How does a small protein hold on to a site where greasy side chains sit among acids, amides and exposed backbone? It has to cover the hydrocarbon without burying polar groups unpaired. The target here is the methionine ABC transporter substrate-binding protein from Bacillota, and the binder is a 65-residue minibinder. Every structure and outcome below is computed, so nothing said about binding comes from measurement.

Target sequence: MSFSFYTLKDDEGQLNPALADKQIDANYFQHVPYLESVSKEKGYQFTVAGKIHVEPIGFYSQKIKSKSQLKSGAKIAIPNNPSNEYRSLVLLEANGLIKLKKGLANYQATPADILSNPQKFQFIEVDAAQLTQSLPDVDGAVINTNFVLDAKIDPNSALFRENANSTYANVIVVRKGDENRPEIKKLIAVLQTSAAKKFLLDKYKGAVVPEF

Starting binder: MEEFYPSFFSMQMKINDDDNSFYVIFYDSDGKVLVIVAVNGKVKLYKVDDDDDDDEVEVEVEVDE

Modelled complex:
């Protein structure tokens, strides 16, 4: 018996259209904020069948070894796209470096939303794909883990990273109504095992963190 | 407009409604392709090197009968 499969490896942008067109019955490539945004834009009727992992965003530096070494007026590069700029500012707040306005919505913030910047950090907004190249020119940068690995930087060299929270979890997505199909439940049950958790932790050394 | 940043890996699943067989295609960060096929409660795994530009992966399944 043989099977032929159409793969979408180099066409991840087609995984949601393929799900909507019933060419596939589940996908896994996106985090929840992205799913919510694209569903609103395209009118997809999807739901999350299970949370699997997060790729924690981190703060990296070629010039210092701990956040306590950040000096007044330090230059900090952050992503310039709305959701990851917000995510970066939240990371800095969680580490006691700044305070943000309350009530920020839709995963969006810029440095204009900072209420308190006691060390007067200078924020440099940079295209996310170029942040690793900015490291020699700044005191530190907040960089998404995929770009860190692309640049051959050890993710564990981050001075600090997001904790394992579910806001940016990557998820199994199905069409609404399919979340209780027996095959979908079996997929989730297999992916959310202690064995799967151990595999992710052993293989990726904290760059991919289980969210189950 | 929200920008997409690729995950380290991705997966897709297709269920055959005629007999409830299904396949899962899993892509890891190293470009390795893992195919899992379930037919009549029997599961077989294939590791496939996806280093060509072909969008189609062919997998042969042996059924224990």
């Amino acid at each position: 018996m043989s099977f032929s499969f159409y793969t979408l490896k180099d066409d991840e942008g087609q995984l949601n259209p393929a799900l909507a067109d019933k060419q596939i019955d589940a996908n896994y490539f996106q985090h929840v904020p992205y799913l919510e945004s694209v569903s609103k834009e395209k009118g997809y009727q999807f739901t999350v069948a299970g949370k699997i992992h997060v790729e924690p965003i981190g703060f990296y530096s070629q010039k210092i070894k701990s956040k306590s070494q950040l000096k007044s007026g330090a230059k900090i590069a952050i992503p310039n796209n709305p959701s990851n700029e917000y995510r970066s500012l939240v990371l800095l707040e969680a580490n006691g470096l700044i305070k943000l306005k309350k009530g920020l919505a839709n995963y969006q913030a810029t440095p204009a939303d900072i209420l308190s910047n006691p060390q007067k950090f200078q924020f440099i907004e940079v295209d996310a794909a170029q942040l690793t190249q900015s490291l020699p020119d700044v005191d530190g940068a907040v960089i998404n883990t995929n770009f860190v690995l692309d640049a051959k930087i050890d993710p564990n060299s981050a001075l600090f990273r997001e904790n394992a929270n579910s806001t940016y979890a990557n998820v199994i997505v199905v069409r609404k109504g399919d979340e209780n199909r027996p095959e979908i439940k079996k997929l989730i049950a297999v992916l959310q095992t202690s064995a799967a958790k151990k595999f992710l932790l052993d293989k990726y050394k904290g760059a991919v963190v289980p969210e189950f | 407009m929200e920008e997409f940043y690729p995950s380290f890996f991705s997966m897709q699943m297709k269920i055959n409604d005629d007999d409830n067989s299904f396949y899962v295609i899993f892509y890891d960060s190293d470009g390795k392709v893992l195919v899992i096929v379930a037919v009549n409660g029997k599961v077989k795994l294939y590791k496939v090197d996806d280093d060509d530009d072909d969008d189609e992966v062919e997998v042969e399944v042996e059924v224990d009968e």

In the starting model, binder M11 and M13 pair backbones with the target strand running from D25 to Y28. Binder F9 lies among target Y28, H53, L200, Y204 and V208, and the binder's tail pairs with the target's N-terminus. This design is the current lead, and each mutant is built on and compared with whichever design holds that place.

M13H/I15D is predicted to diminish binding, and no reliable pose emerges. In the lead, binder M13 rests against target A26, E183, I184 and L187, while I15 touches target D25, E183 and I184. Both replacements are more polar, and an aspartate beside two target acids plausibly adds repulsion.

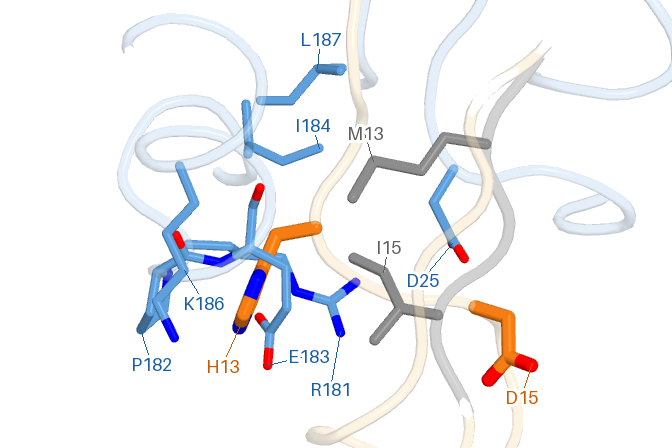
M13H/I15D laid onto the lead's pose near target D25, E183 and L187, with old side chains gray, new ones orange and target residues blue. In every panel, a dashed line is a polar contact in that particular model; the text goes by what most predictions agree on, which may be fewer bonds.

With E2M/F9Y/E60K the modelled interface deteriorates, leaving no trustworthy placement. Methionine cannot reproduce the hydrogen bond from binder E2 to target S83, and tyrosine brings a hydroxyl into the largely nonpolar surroundings of F9. Binder E60 only grazes the target, so the other two are likelier causes.

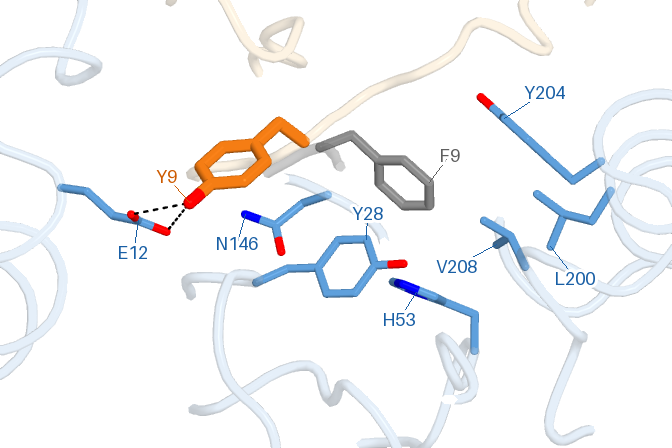
F9Y with target Y28, H53, L200, Y204 and V208.

S10W/D50W/E56N is predicted to be neutral. Binder position 10 trades a hydrogen bond to target E12 for packing against E12, L15 and F29. Binder W50 settles on target T7 and K9, and N56 stays peripheral. Binder D30 gains a salt bridge to target K152 while E2 loses its bond to target S83, so gains and losses may cancel. The lead is unchanged.

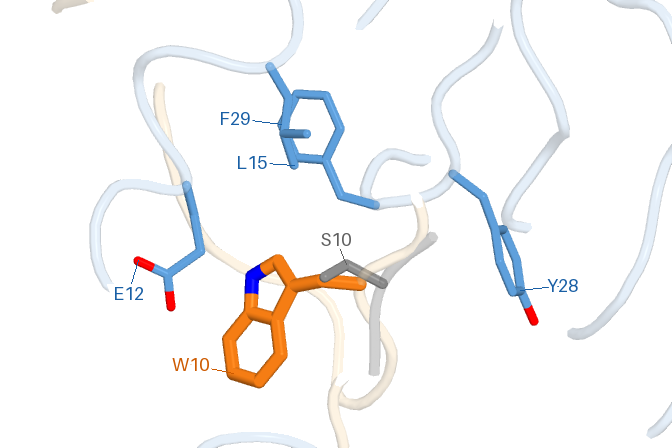
S10W beside target E12, L15, Y28 and F29.

M13R/D28H/E56H is less likely to bind, by the model, which cannot dock it convincingly. Binder D28 and E56 have little steady contact to lose. Suspicion therefore falls on arginine, which puts a charge where methionine lies against target A26, I184 and L187.

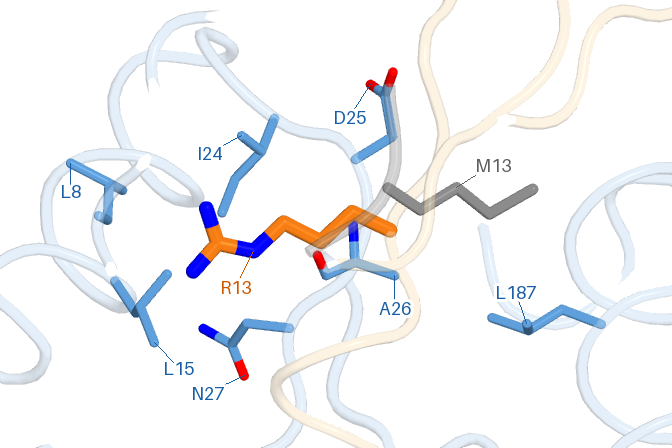
M13R laid onto the lead's pose near target D25, A26 and L187.

E2H/Y27F is predicted to be deleterious, and its pose is uncertain. Binder Y27 lies on target T7 and K9 and hydrogen-bonds to the backbone of target L8. Phenylalanine keeps the ring but lacks the hydroxyl, while histidine replaces the glutamate that reaches target S83. Either change could matter.

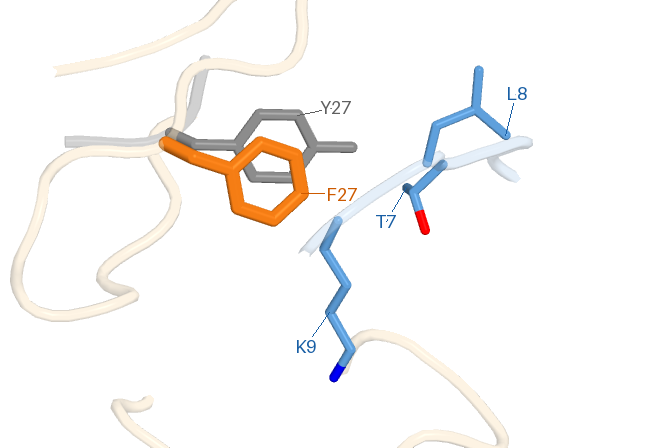
Y27F next to target T7, L8 and K9.

For E2Y/M13Y/E60N, the model predicts diminished binding and settles on no clear arrangement. A rigid tyrosine may not fit where the flexible binder M13 does, between target A26 and the helix carrying L187. The glutamate facing target S83 is also gone, so the cause remains ambiguous.

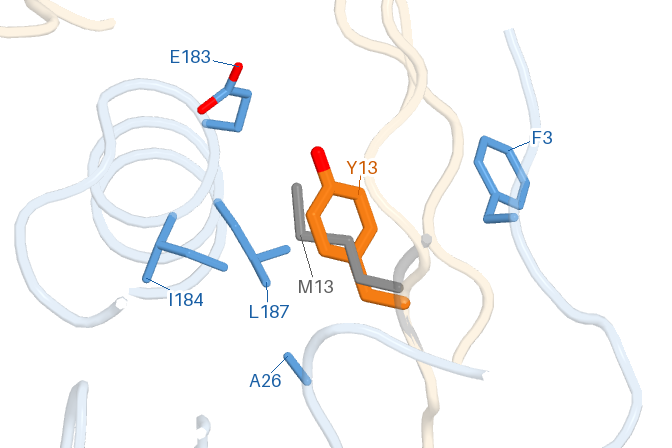
M13Y among target A26, E183, I184 and L187.

L45M/E58Q/V59D is predicted to boost binding greatly, and it becomes the current lead. The pose shifts. Binder L45 has no steady contact, whereas M45 reaches target V190 and A196. Binder V59 pairs with the backbone of target F3 and touches F5, but D59 and Q58 make no lasting contact.

Elsewhere, binder F22 gains target L187, S7 gains target N170 and N20 hydrogen-bonds to target E183, while binder M11 leaves target I172 and V35 leaves target F5. Loosening the tail may let the binder's sheet settle onto the target's hydrophobic helical surface, though no single mutation can take the credit.

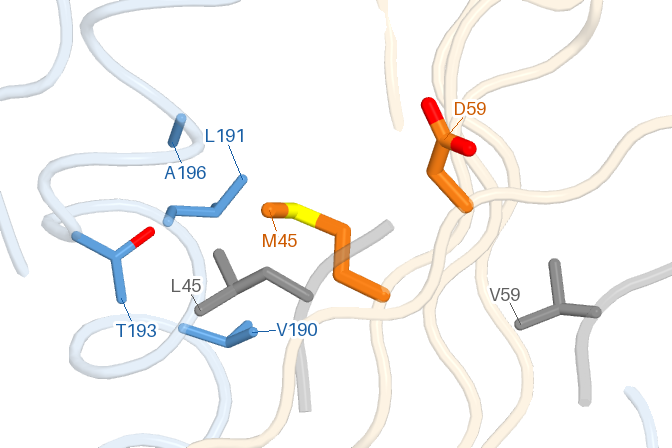
L45M/V59D, with the old binder laid onto the new pose, and target V190, L191, T193 and A196.

P6V/I25M/V33I makes the modelled interface deteriorate sharply, with no dependable pose. Binder P6 brushes target F29 and N146, I25 brushes target Y6, and V33 sits against target K203. These modest contacts do not explain so large a drop, but removing proline could loosen the binder's N-terminal loop.

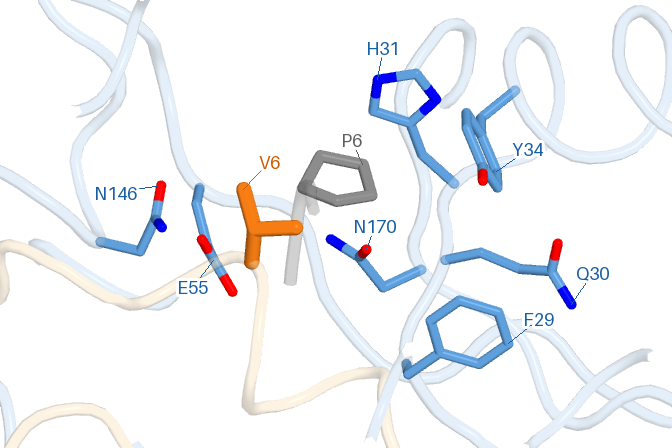
P6V near target F29, Y34 and N146.

S10T/Y23E/F26M is more likely to bind, by the model, and takes over as lead. Binder T10 packs against target E12, which serine only skims, and E23 keeps the contact with target F3. Binder M26 retains target Y28 but gives up L191, which binder M11 picks up. The slimmer residue at 26 may leave room for that exchange. Binder G41 also gains a backbone hydrogen bond to target K186, while N20 loses its bond to target E183.

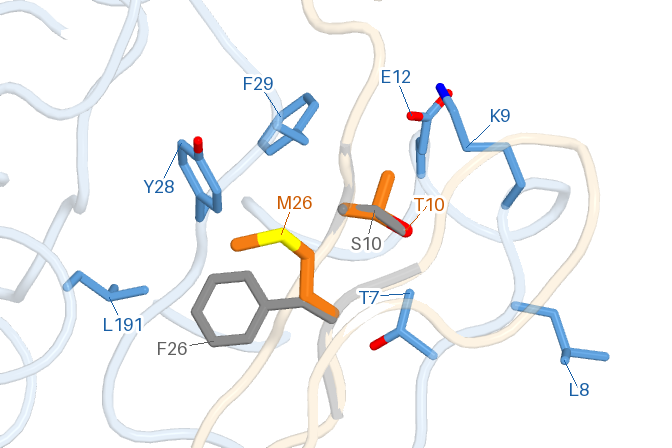
S10T/F26M with target E12, Y28, F29 and L191.

F9Y/F22Y is predicted to be strongly deleterious, and the model loses confidence in the pose. Each mutation adds just a hydroxyl: at binder 9 near target Y28, L200 and V208, and at binder 22 near target E183 and L187. Burying a hydroxyl without a partner is costly, which would fit both mutants containing F9Y, though neither isolates it.

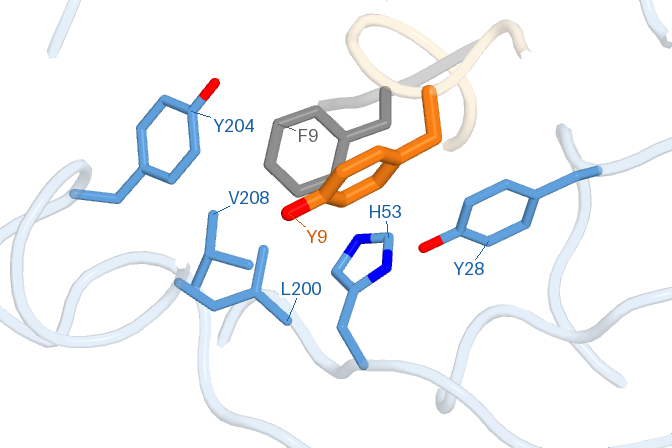
F9Y amid target Y28, H53, L200, Y204 and V208.

F4Y/P6F/M26Y is far less likely to bind, by the model. Binder Y4 spreads over target H31, Y34 and S83, F6 meets target E12, F29 and Y34, and Y26 reclaims target L191. However, binder M11 loses L191 and G41 loses its bond to target K186. The added rings may disturb the earlier fit, and once again the proline is missing.

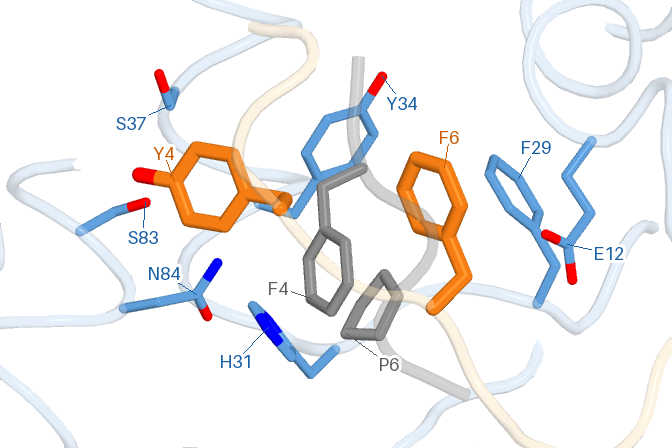
F4Y/P6F with target E12, F29, H31, Y34 and S83.

With M1I/M26Q, predicted binding diminishes steeply and no credible pose remains. Binder M1 has no steady target contact, whereas M26 lies against target Y28. Glutamine is similar in length to methionine but polar, so an amide in this nonpolar spot is the likelier problem.

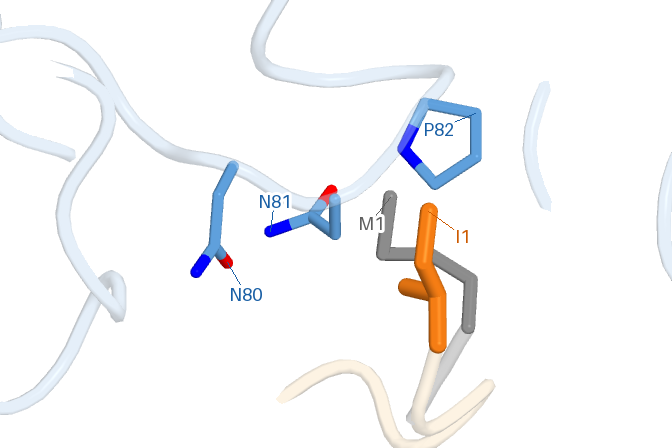
M1I near target N80, N81 and P82.

F9L/S29Q improves the modelled interface and becomes the current lead. Binder L9 keeps target Y28, H53 and Y204 while giving up L200 and V208. Binder Q29 packs against target D150 in place of serine's hydrogen bond, and G41 loses its bond to target K186. These contacts do not readily explain the gain, although a smaller hydrophobe at 9 may seat more comfortably.

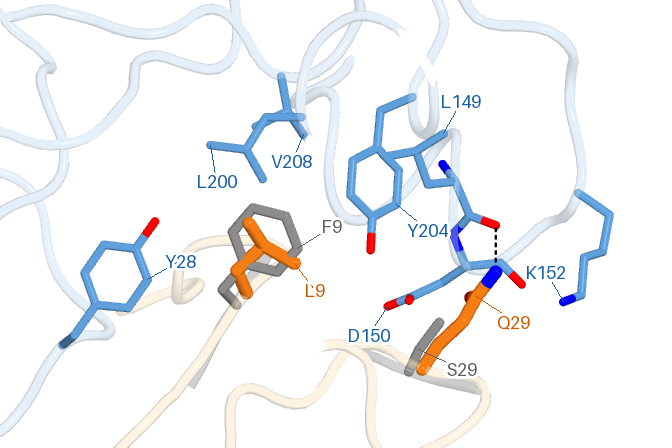
F9L/S29Q with target Y28, D150, L200 and Y204.

F4R/T10V is predicted to be deleterious. In this lead, binder F4 covers target F29, Q30 and Y34, but arginine keeps only Y34 and adds G13. Binder V10 retains target E12 and F29 and adds K9. Binder L9 also loses target Y28, so the loop may be sitting less well.

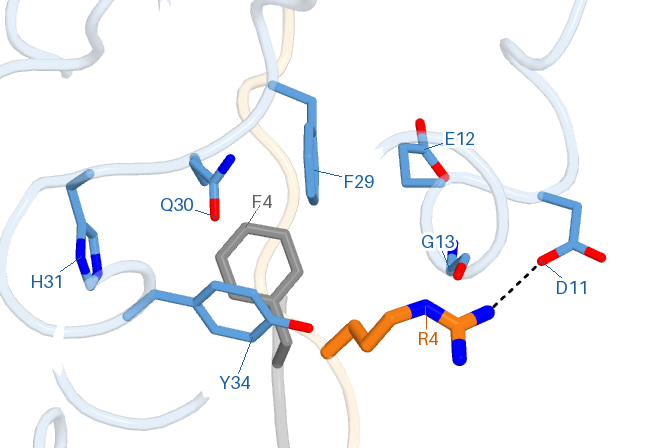
F4R near target G13, F29, Q30 and Y34.

F4Q/S7N/V43A leaves the modelled interface about level, and the lead stands. Binder Q4 only skims target Y34, and A43 keeps target K186 but loses V190. Binder N7 hydrogen-bonds to target N170 and to the backbone of target F29, which may offset the lost packing. A ring at position 4 appears dispensable in this combination.

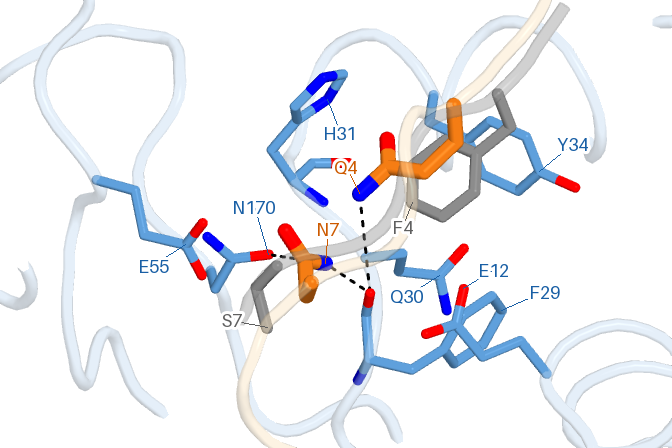
S7N/F4Q with target F29, Y34 and N170.

P6G/Q29F is predicted to diminish binding severely, and the binder's placement becomes unreliable. Binder P6 now rests on target E12 and F29, and glycine removes both that side chain and its backbone restraint. Phenylalanine at binder 29 also offers no polar partner to target D150.

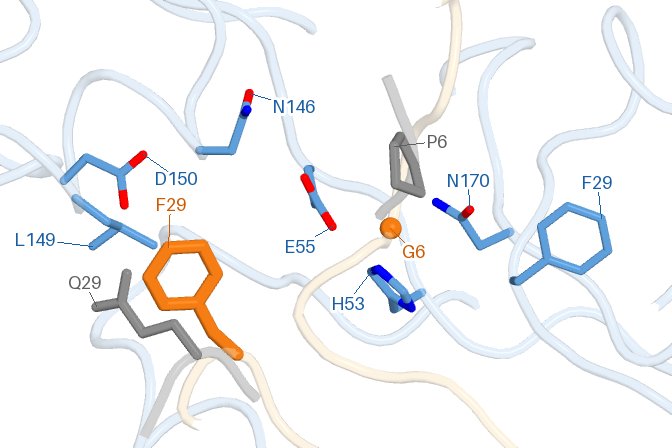
Q29F/P6G near target F29, L149 and D150.

Y5L/S7Y/M11W is less likely to bind, by the model. Binder W11 keeps its backbone pairing with target Y28 and adds packing on target A26, I172 and L187, but the preceding loop rearranges. Binder L5 leaves the tyrosine's site at target A128 and F147 for F29, Q30 and Y34, which binder F4 vacates. Binder Y7 turns toward target K9 and E12, abandoning the backbone pairing with target F29. That reshuffle may outweigh whatever tryptophan offers.

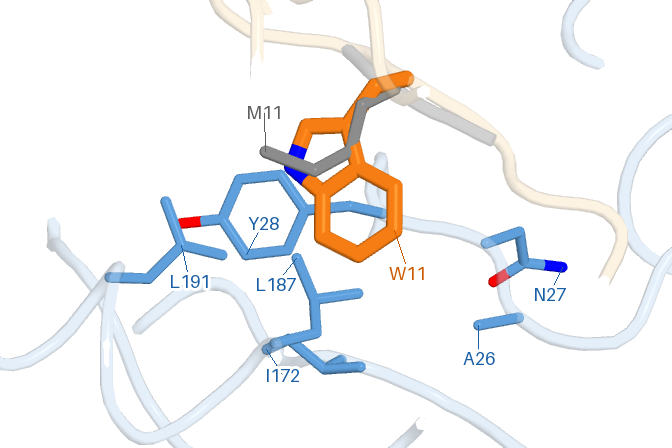
M11W among target A26, Y28, I172, L187 and L191.

The best design overall carries L45M/E58Q/V59D, S10T/Y23E/F26M and F9L/S29Q. It is far more likely to bind than the start, by the model, and its interface is predicted with confidence.

Final binder: MEEFYPSFLTMQMKINDDDNSFEVIMYDQDGKVLVIVAVNGKVKMYKVDDDDDDDEVQDEVEVDE

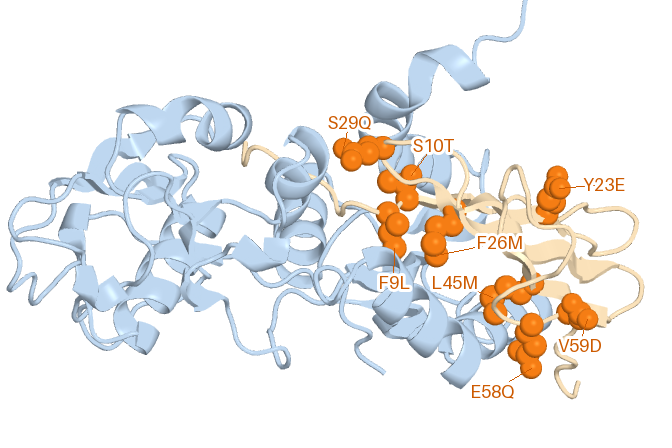
The final complex, with the target pale blue, the binder pale orange and side chains that differ from the start as orange spheres.

For this target, the predictions favor a binder strand that pairs with target D25, A26 and Y28, with flexible methionines at binder 11 and 13 and a salt bridge from binder K14 to target D25. They favor hydrophobic cover for target L187, V190, L191 and A196, supplied by those methionines and by binder I36, V43 and M45. Around target Y28, the preferred side chains are nonpolar and moderate in size, such as leucine at binder 9 and methionine at 26. The binder loop does best with proline at 6 and a small polar residue at 7 beside target F29, and position 29 with a polar residue facing target D150. Backbone pairing between binder 59 and the target's N-terminus appears expendable.

The predictions disfavor charged or aromatic residues at binder 13, an acid at 15, added hydroxyls at 9 and 22, glutamine or tyrosine at 26, and loss of the proline. Since every mutant combines several mutations, each of these preferences is an inference. Extra packing alone does not ensure a better prediction, particularly when it displaces contacts already in place.